# Fitting antibody loops to a transcriptional regulator

How can one antibody surface match charged helices, exposed hydrophobic side chains and a polar loop all at once? That is the problem posed by this site on a transcriptional regulator. Burying a nonpolar group frees ordered water, while burying a polar group costs energy unless it finds a new partner.

Target sequence: MEKQEIKDLLEIIDQQVSSSILGGMHEKYDELEQLGYIEIHKGAVQHSASLTAAGLAHLEELRHHSV

Starting antibody Fv: VH: QVQLVQSGAEVKKPGSSVKVSCKASGGTLSNRPFSWVRQAPGQGLEWMGWIIRNFGITNYAQKFQGRVIITADESSNTAYMELNSLKSEDTAVYYCAKKDTVEVYEGGRSRFKWKDIWGQGTMVTVSS VL: DIVLTQTPLSLPVSLGDQASISCRSSQSLVNENGKISLHWYLQKPGQSPKLLIYKLSNPASGVPDRFSGSGSGTDFTLKISRVEAEDLGVYFCSQTLVNSTITFGAGTKLELK

Structure prediction before any mutation:
């Protein structure tokens, strides 16, 4: 994933608008988990995601280097 | 700074459709949720749905599923909300809104805080 | 569907009073990391809503220190330590956790006695 797409997904997860994994986006969320930026939580109905400490730190870095 | 400017007021007959526009100026529509919220006269706020343009993803409130279509056009930097099969209870002010993260300096330190941005609202009146 | 219940629906105050507004959720708003996705908005007469407090207790940009949010998984409170004239209007609680949806409470009108 490109830096801007990573930033956008981490911002969405930080805003908690998308507590469930966005439809069709599982591969992108898996990549963020492999990078250590998110934690995926298995739910009874849907899976959800939250930022790790590393994910939040990376998001802050991306915020400083973008508009 | 980013501003959201909405289309003008509309008067519609029951059974018709309305399409409200929301143009971002001073910035772009981002890859983050861009919401539509309505407010009937003297009533509270009711979320209708959001779009994330570059991911091609929409999410609608169950109440509006099947009647609302939210779209965005990158070239015009404009989002749209279309509500079909209008009823008198759809009379409301319709808002577009997004959240952003802004850098703030407090006590000599930089931090990021949320800031929301709302359009001015569009009155849609549905009457015979 | 999640329901947010605000009390009171109307809160008459004098300027300088402390004010407290309650919001109760039909479901827990705590995510698996212990973060709470409960937010507060103010709508002044004739204006669009404006974010005041996000994720339980974080003031949005430009929000004065007299506003504070607190609570637990289903019971939430917005406090105003000293009400000023600019604080009058309708306060809404909002959640953004459940099914990637947004829900608002019915609102609490803060008004002069």
């Amino acid at each position: 994933m490109e830096k801007q797409e990573i930033k956008d997904l981490l911002e969405i997860i930080d805003q908690q608008v998308s507590s469930s994994i966005l439809g069709g986006m599982h591969e992108k969320y898996d990549e963020l988990e492999q990078l250590g930026y998110i934690e995926i939580h298995k739910g009874a109905v849907q899976h959800s995601a939250s930022l790790t400490a590393a994910g939040l730190a990376h998001l802050e870095e991306l915020r400083h280097h973008s508009v | 700074q980013v501003q959201l400017v909405q289309s003008g007021a509309e008067v519609k007959k029951p059974g018709s459709s309305v399409k409200v526009s929301c143009k971002a100026s001073g910035g772009t529509l981002s890859n983050r949720p861009f919401s539509w919220v309505r407010q009937a006269p003297g009533q509270g706020l009711e979320w209708m749905g959001w779009i994330i343009r570059n991911f091609g993803i929409t999410n609608y409130a169950q109440k509006f599923q099947g009647r609302v279509i939210i779209t965005a056009d990158e070239s015009s930097n404009t989002a749209y909300m279309e509500l079909n099969s209008l009823k008198s209870e759809d009379t409301a002010v319709y808002y577009c809104a997004k959240k952003d993260t802004v850098e703030v300096y407090e006590g000599g330190r930089s931090r990021f805080k949320w800031k929301d941005i709302w359009g001015q609202g569009t009155m849609v009146t549905v009457s015979s | 569907d999640i329901v947010l219940t605000q009390t009171p629906l109307s809160l008459p105050v004098s300027l300088g009073d402390q004010a407290s507004i309650s919001c109760r959720s039909s479901q827990s708003l705590v995510n698996e990391n212990g973060k709470i996705s409960l937010h507060w908005y103010l709508q002044k007469p004739g204006q669009s809503p404006k974010l005041l407090i996000y994720k339980l207790s974080n003031p949005a940009s430009g929000v004065p220190d007299r506003f504070s949010g607190s609570g637990s998984g289903t019971d939430f409170t917005l406090k105003i330590s000293r009400v000023e004239a600019e604080d009058l209007g309708v306060y809404f609680c909002s959640q953004t956790l459940v099914n990637s949806t947004i829900t608002f409470g019915a609102g609490t009108k803060l008004e002069l006695k």

All structures and binding outcomes here are computed by structure prediction, not measured. Numbering runs sequentially along each chain, without an antibody scheme. Antibody residues are labelled heavy or light, and all others belong to the target. Each variant is compared with the template, the best design up to that point.

## Heavy D100T/T101S, light I36S/T96S

What happens when small hydroxyl side chains fill these positions in CDR-H3, L1 and L3?

Prediction: The variant ranks worse and is set aside. In the template, heavy Thr101 hydrogen-bonds to target Glu11 and rests against Arg63, while the other mutated residues make little contact. Serine keeps the hydroxyl but lacks the methyl group, which may matter for packing. The variant has no reliable pose, so the cause stays open.

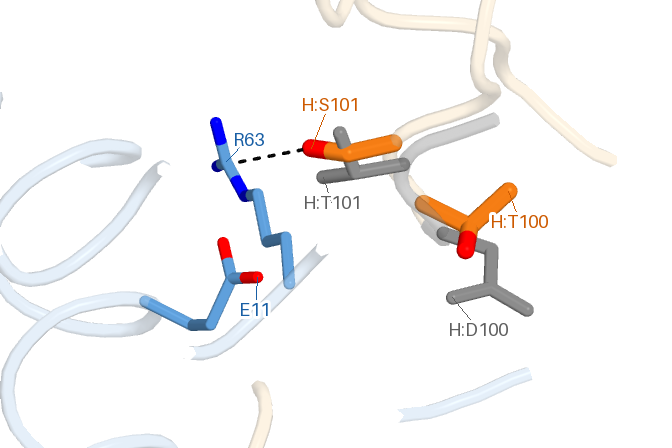
Heavy T101S and D100T with target Glu11 and Arg63, showing old side chains in gray, new ones in orange and target residues in blue, as in all close-ups. Throughout, dashed lines are the polar contacts of just the one model drawn; the discussion ignores those that don't recur across predictions.

## Heavy I52L/W114D, light V98P/S100L

How does the complex respond to these mutations in CDR-H2, H3 and L3?

Prediction: The calculation disfavors them and finds no dependable pose. The template packs heavy Ile52 against target Ile12 and Leu22, and heavy Trp114 against Gln15. Light Ser100 bonds to the Val17 backbone, and light Val98 only grazes Ser19. Trading a broad ring for a carboxylate, or a hydroxyl for a hydrocarbon, could each be costly.

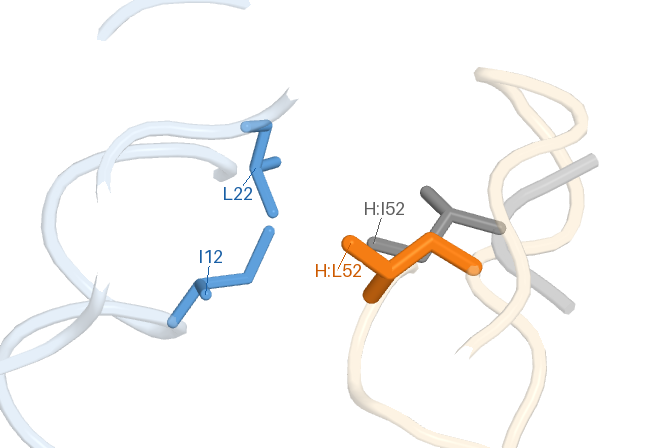
Heavy I52L with target Ile12 and Leu22.

## Heavy I57F, light S100N

What do a ring in CDR-H2 and an amide in CDR-L3 do?

Prediction: The ranking is about the same, and the template stays. Heavy Phe57 loses the isoleucine's packing on target Leu22 and Met25, merely brushing Ser20. Light Asn100 bonds to the backbone of Ser18 in place of Val17, so an amide seems able to take over the hydroxyl's role.

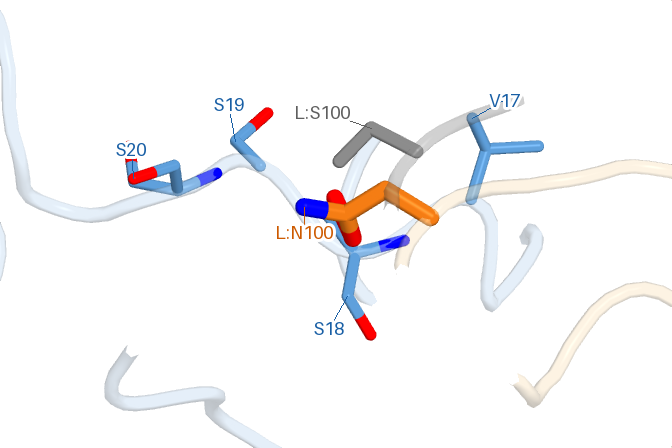
Light S100N beside the target loop from Val17 to Ser20.

## Heavy N54K, light K35Q

What follows from adding a lysine to CDR-H2 and removing one from CDR-L1?

Prediction: The variant ranks better and becomes the template. Heavy Asn54 has no steady partner, whereas the lysine forms a salt bridge with target Asp8, which heavy Phe55 now also packs against. Light Gln35 turns a glancing contact with Gln16 into a hydrogen bond. Both mutations supply complementary polar groups, and either could account for the gain.

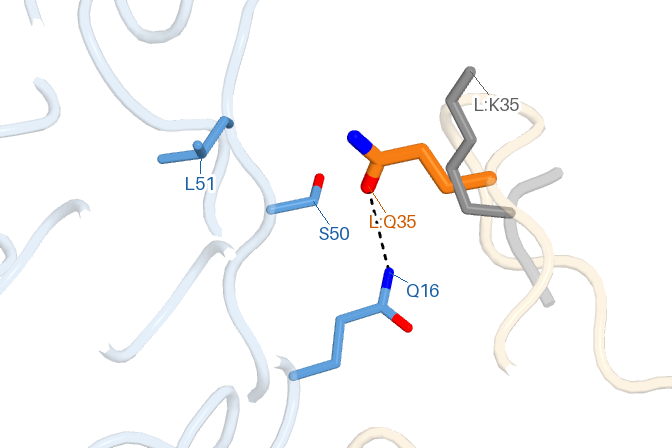
Light K35Q with target Gln16, Ser50 and Leu51.

## Heavy F55M/F112M

Can methionine stand in for phenylalanine in CDR-H2 and H3?

Prediction: This variant ranks far worse, with no reliable pose, and is dropped. In the template, heavy Phe55 covers target Glu5, Asp8, Leu9, Ile12 and Met25, while heavy Phe112 lies against Arg63 and His64. Methionine is hydrophobic too, so the loss suggests that a flat, rigid ring matters at one or both positions.

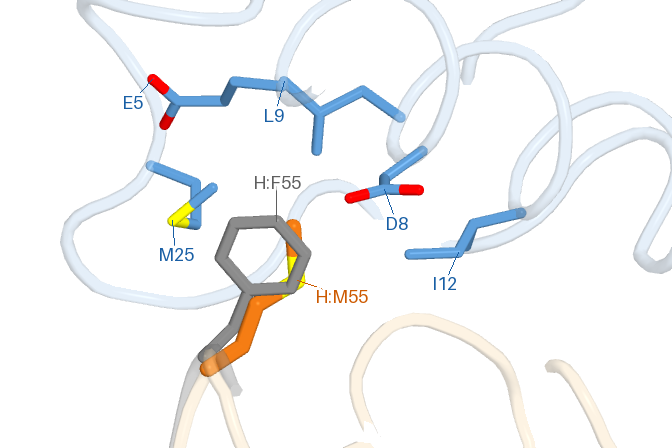
Heavy F55M with target Glu5, Asp8, Leu9, Ile12 and Met25.

## Heavy P33N, light E32Q/I36V/L97P

How do these mutations in CDR-H1, L1 and L3 fare together?

Prediction: They rank lower, leaving the template in place. Heavy Asn33 gives up the proline's packing on target Val17, and light Gln32 still touches His41 but loses the glutamate's hydrogen bond. Either loss may contribute. Light positions 36 and 97 remain marginal, and heavy Arg32 moves its salt bridge from Asp8 to Glu11.

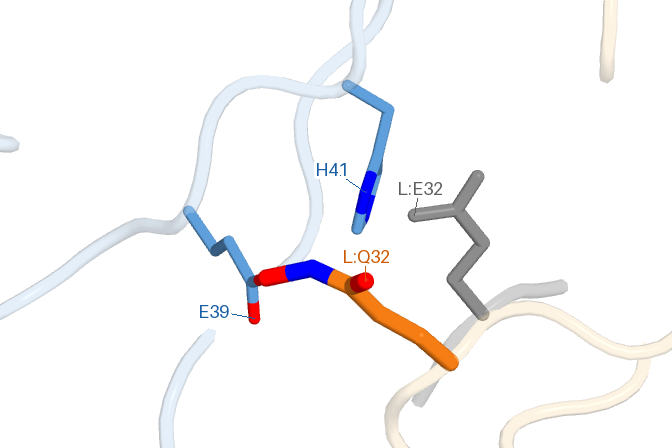
Light E32Q with target Glu39 and His41.

## Heavy I52L, light N33A/S37D/T96R

What if a leucine in CDR-H2 accompanies an alanine and two new charges in the light chain?

Prediction: The variant is predicted to bind worse and is discarded. Light Asn33 bonds to target Ser50 and the Leu51 backbone, which alanine's methyl group cannot do. Light Asp37 also loses the serine's bond to Gln16. Heavy Leu52 still meets Ile12 and light Arg96 reaches Val17, but this packing apparently does not compensate.

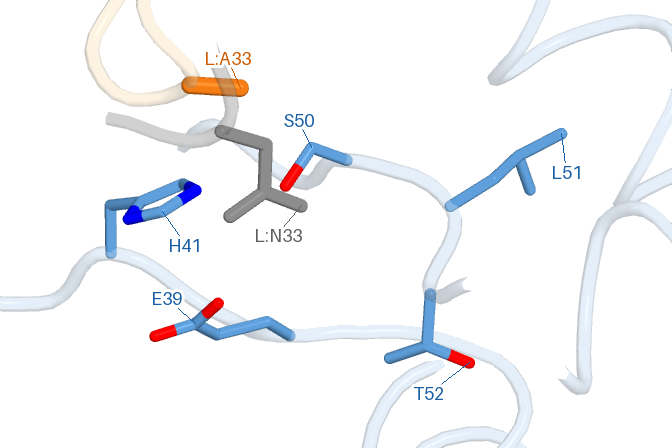
Light N33A with target Glu39, His41, Ser50, Leu51 and Thr52.

## Light L56G/T96N

What is the effect of a glycine in CDR-L2 and an asparagine in CDR-L3?

Prediction: The pair is favored and carried into the template. Light Thr96 only skims target Gln15 and Gln16, while the asparagine's amide reaches the Gln15 backbone with a hydrogen bond. That is a plausible source of the gain. Light position 56 has no steady contact either way, but glycine could act indirectly, since neighboring light Lys55 stops packing on Asp14.

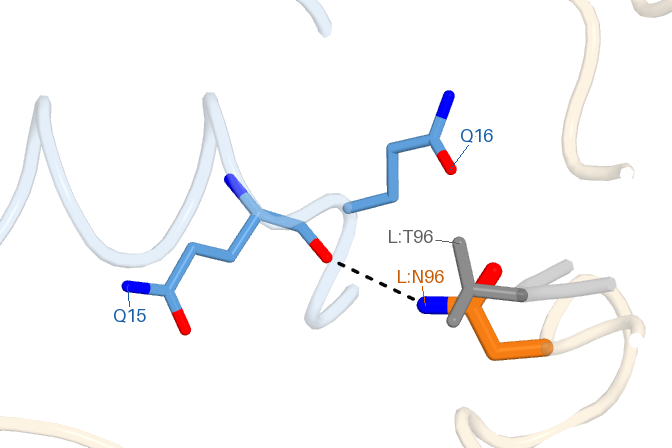
Light T96N with target Gln15 and Gln16.

## Heavy T101Y/E103Q/F112Q, light S37T

How does a reworked CDR-H3 perform alongside a threonine in CDR-L1?

Prediction: It ranks much lower, has no trustworthy pose and is not kept. In the template, heavy Thr101 bonds to target Glu11 and Arg63, and heavy Phe112 packs on Arg63 and His64. Tyrosine may crowd the first spot, while glutamine removes the ring from the second. Heavy Glu103 barely reaches His64, but light Ser37 has a bond to Gln16 that could also suffer.

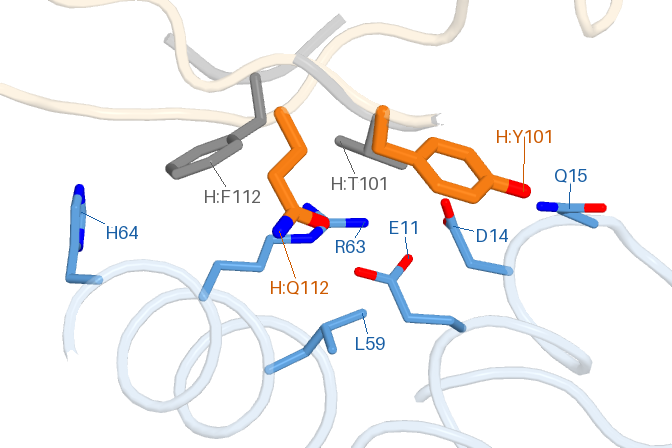
Heavy T101Y and F112Q, laid onto the template's pose, with target Glu11, Asp14, Gln15, Leu59, Arg63 and His64.

## Light Q35E/S100R

What comes of placing an acid in CDR-L1 and a base in CDR-L3?

Prediction: The calculation strongly disfavors this pair, and the template stands. Light Gln35, by now only grazing target Ser50, becomes a glutamate close to Asp14, where like charges probably repel. Light Arg100 lies against Ser20 and Gln46, giving up the serine's packing on Val17 and its bond to the Ser18 backbone. Heavy Thr101 also loses its bond to Glu11.

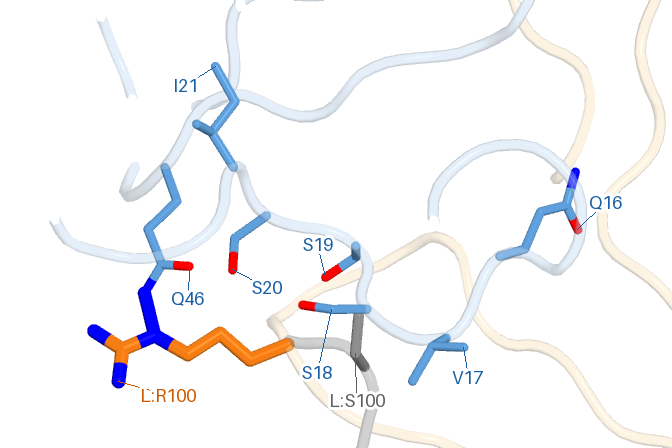
Light S100R with target Gln16 through Ile21 and Gln46.

## Heavy I57L, light S100N

How does the CDR-L3 asparagine do when paired with leucine in CDR-H2?

Prediction: The variant ranks roughly level and does not replace the template. Heavy Leu57 keeps target Leu22 but loses Met25, while heavy Ile52 picks up Leu22. Light Asn100 bonds to the Ser20 backbone instead of Ser18. A small polar residue again seems able to find a partner along this loop.

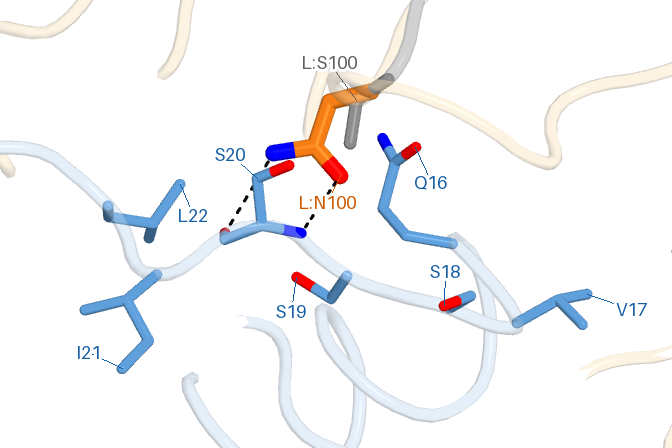
Light S100N with target Gln16 through Leu22.

## Light N99Y/S100W

What do adjacent aromatic residues do in CDR-L3?

Prediction: They rank worse and are left behind. Light Tyr99 packs on target Gln46, which the asparagine hardly touches. Light Trp100, however, makes no steady contact, so the serine's hold on Val17 and the Ser18 backbone disappears. The large ring probably fits poorly so near the target's main chain.

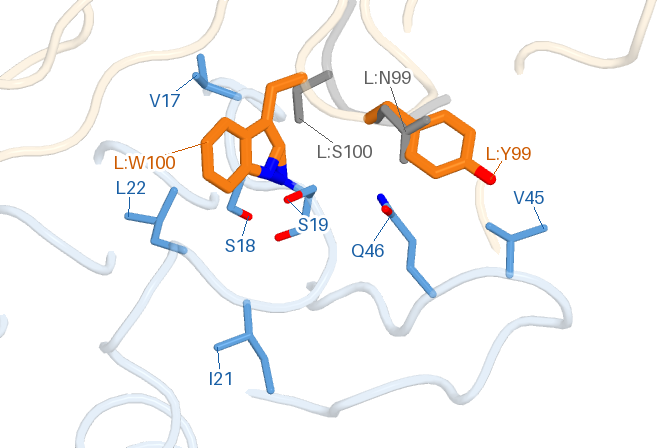
Light S100W and N99Y with target Val17, Ser18, Ser19, Ile21, Leu22, Val45 and Gln46.

## Light S37R/S100F

What happens when serines in CDR-L1 and L3 both grow larger?

Prediction: The variant falls far below the template and is dropped. Light Arg37 bonds to the target Asp14 backbone instead of Gln16, and light Phe100 scarcely touches Ser18. The whole pose shifts, removing heavy Ile57 from Leu22 and breaking the bonds of heavy Lys99 to Gln15 and light Lys55 to the Asp14 backbone. Added bulk may be displacing the antibody.

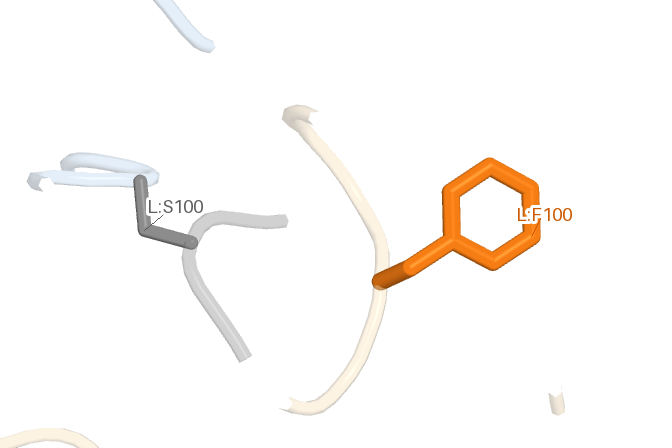
Light S100F, with the old binder laid onto the new pose and no target residue near enough to draw.

## Heavy K54L, light N33T

How do leucine in CDR-H2 and threonine in CDR-L1 compare with the template's residues?

Prediction: Together they are disfavored, so neither is kept. Heavy Leu54 cannot form the lysine's salt bridge with target Asp8, and nearby heavy Phe55 and Ile57 lose Glu5 and Leu22, respectively. Light Thr33 rests on Ser50 without the asparagine's bonds to His41 and Ser50. Polar pairing is lost on both chains, and either loss could explain the result.

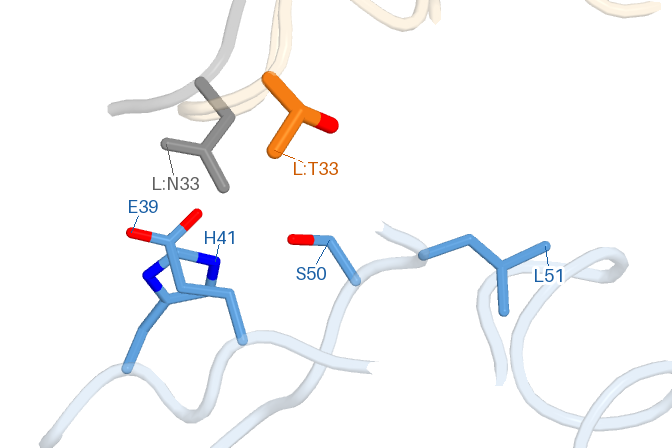
Light N33T with target Glu39, His41, Ser50 and Leu51.

## Heavy P33I/I57V, light E32P/N33T

What does the same threonine do beside a proline, with further mutations in CDR-H1 and H2?

Prediction: This combination ranks higher and becomes the template. Heavy Ile33 packs on target Ile12 and Gln16 in place of the proline's Val17, while heavy Val57 retains Leu22 and Met25. Light Pro32 settles against His41, which the glutamate only grazes.

Light Thr33 now packs on Glu39, Ser50 and Leu51 and bonds to the Leu51 backbone, and light Asn31 bonds to Ser50. The proline may shape CDR-L1 to fit these strands, although no mutation can be credited alone.

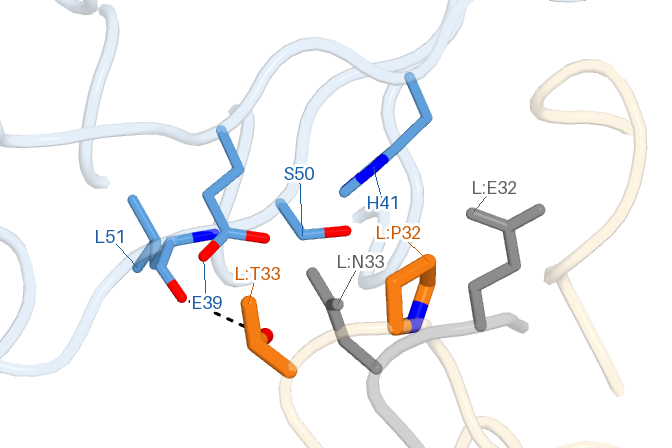
Light N33T and E32P with target Glu39, His41, Ser50 and Leu51.

## Heavy K54M/S110A/F112L, light P32I

What is the result of aliphatic replacements in CDR-H2, H3 and L1?

Prediction: The variant ranks far lower, lacks a dependable pose and is discarded. Methionine removes the charge that heavy Lys54 offers target Asp8, and leucine removes the heavy Phe112 ring from Arg63 and His64. Light Pro32, against His41, gives way to a more flexible residue. Heavy Ser110 hardly touches the target, making it a less likely cause.

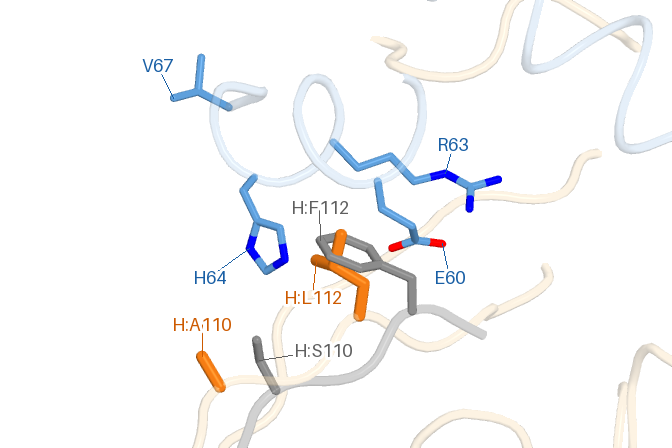
Heavy F112L and S110A with target Glu60, Arg63, His64 and Val67.

## Heavy F55V/S110H

What if CDR-H2 gives up a ring and CDR-H3 gains one?

Prediction: The variant is predicted to bind much worse, so the template remains. Heavy Phe55 spans target Glu5, Asp8, Leu9, Ile12, Met25 and Lys28, but valine reaches only Met25. Heavy Asn31 and Lys54 also lose their hold on Asp8. Heavy position 110 barely meets His64 either way, which points to the missing phenylalanine as the likelier cause.

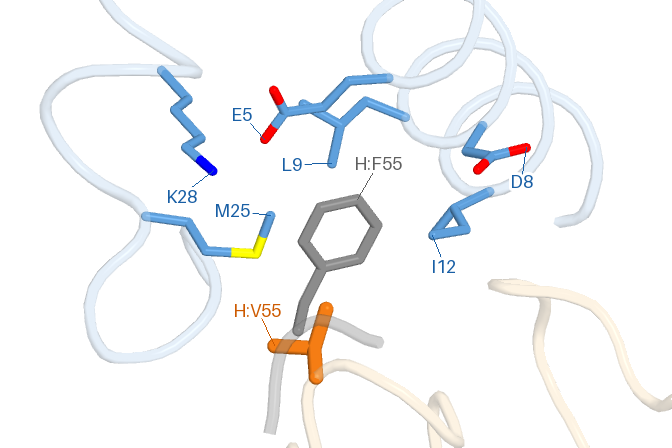
Heavy F55V with target Glu5, Asp8, Leu9, Ile12, Met25 and Lys28.

## Heavy I52L/V57I

How do two conservative mutations in CDR-H2 fare?

Prediction: They rank far worse and are not adopted. Heavy Leu52 still packs on target Ile12, and heavy Ile57 on Leu22 and Met25, so their own contacts do not explain the drop. Elsewhere, heavy Ile33 loses Ile12, and light Asn31 loses its Val17 packing and Ser50 bond. Earlier templates accommodate heavy Ile57, while every variant with heavy Leu52 ranks lower, hinting that branching at position 52 matters.

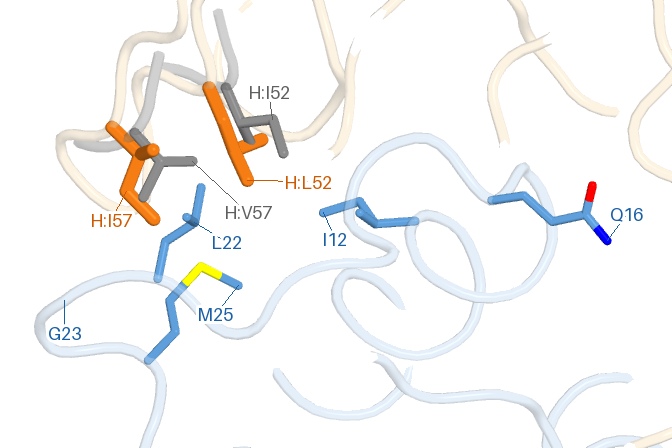
Heavy V57I and I52L with target Ile12, Gln16, Leu22, Gly23 and Met25.

## The final design

The best design carries heavy P33I/N54K/I57V and light E32P/N33T/K35Q/L56G/T96N. It ranks far better than the start, though its predicted interface is only moderately confident.

Final sequence: VH: QVQLVQSGAEVKKPGSSVKVSCKASGGTLSNRIFSWVRQAPGQGLEWMGWIIRKFGVTNYAQKFQGRVIITADESSNTAYMELNSLKSEDTAVYYCAKKDTVEVYEGGRSRFKWKDIWGQGTMVTVSS VL: DIVLTQTPLSLPVSLGDQASISCRSSQSLVNPTGQISLHWYLQKPGQSPKLLIYKGSNPASGVPDRFSGSGSGTDFTLKISRVEAEDLGVYFCSQNLVNSTITFGAGTKLELK

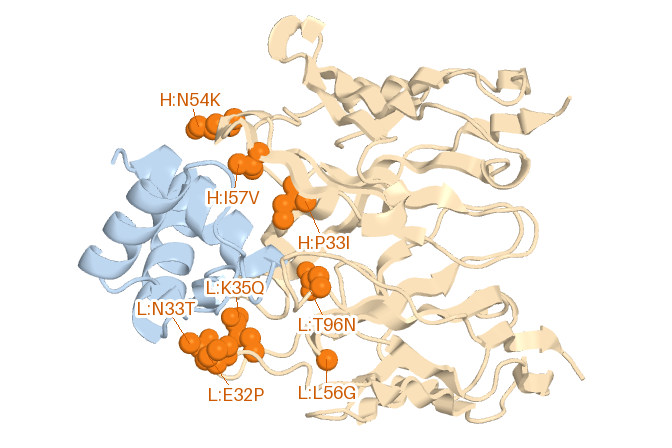
The final complex, with the target pale blue, the binder pale orange and side chains that differ from the start as orange spheres.

## What this target wants from a binder

The predictions favor shaped hydrophobic cover over target Leu9, Ile12, Leu22 and Met25: a ring at heavy 55, isoleucines at heavy 33 and 52, and a modest aliphatic residue at the more tolerant heavy 57. They also favor keeping heavy Phe112 against Arg63 and His64, and heavy Trp114 against Gln15.

The target's acids are best matched by positive charges or hydrogen-bond donors. Heavy Lys54, Arg32 and Asn31 meet Asp8, heavy Thr101 meets Glu11, and light Lys55 meets Asp14. Exposed backbone from Gln15 to Ser20 suits compact polar residues, such as light Asn96 and serine or asparagine at light 100. Light Pro32 and Thr33 are favored together against the strands.

The calculations disfavor variants with bulk at light 100, replacements for light Ser37, an acid at light 35, leucine at heavy 52, an uncharged heavy 54, or the loss of either interface phenylalanine. Since every variant combines mutations, these preferences remain inferences.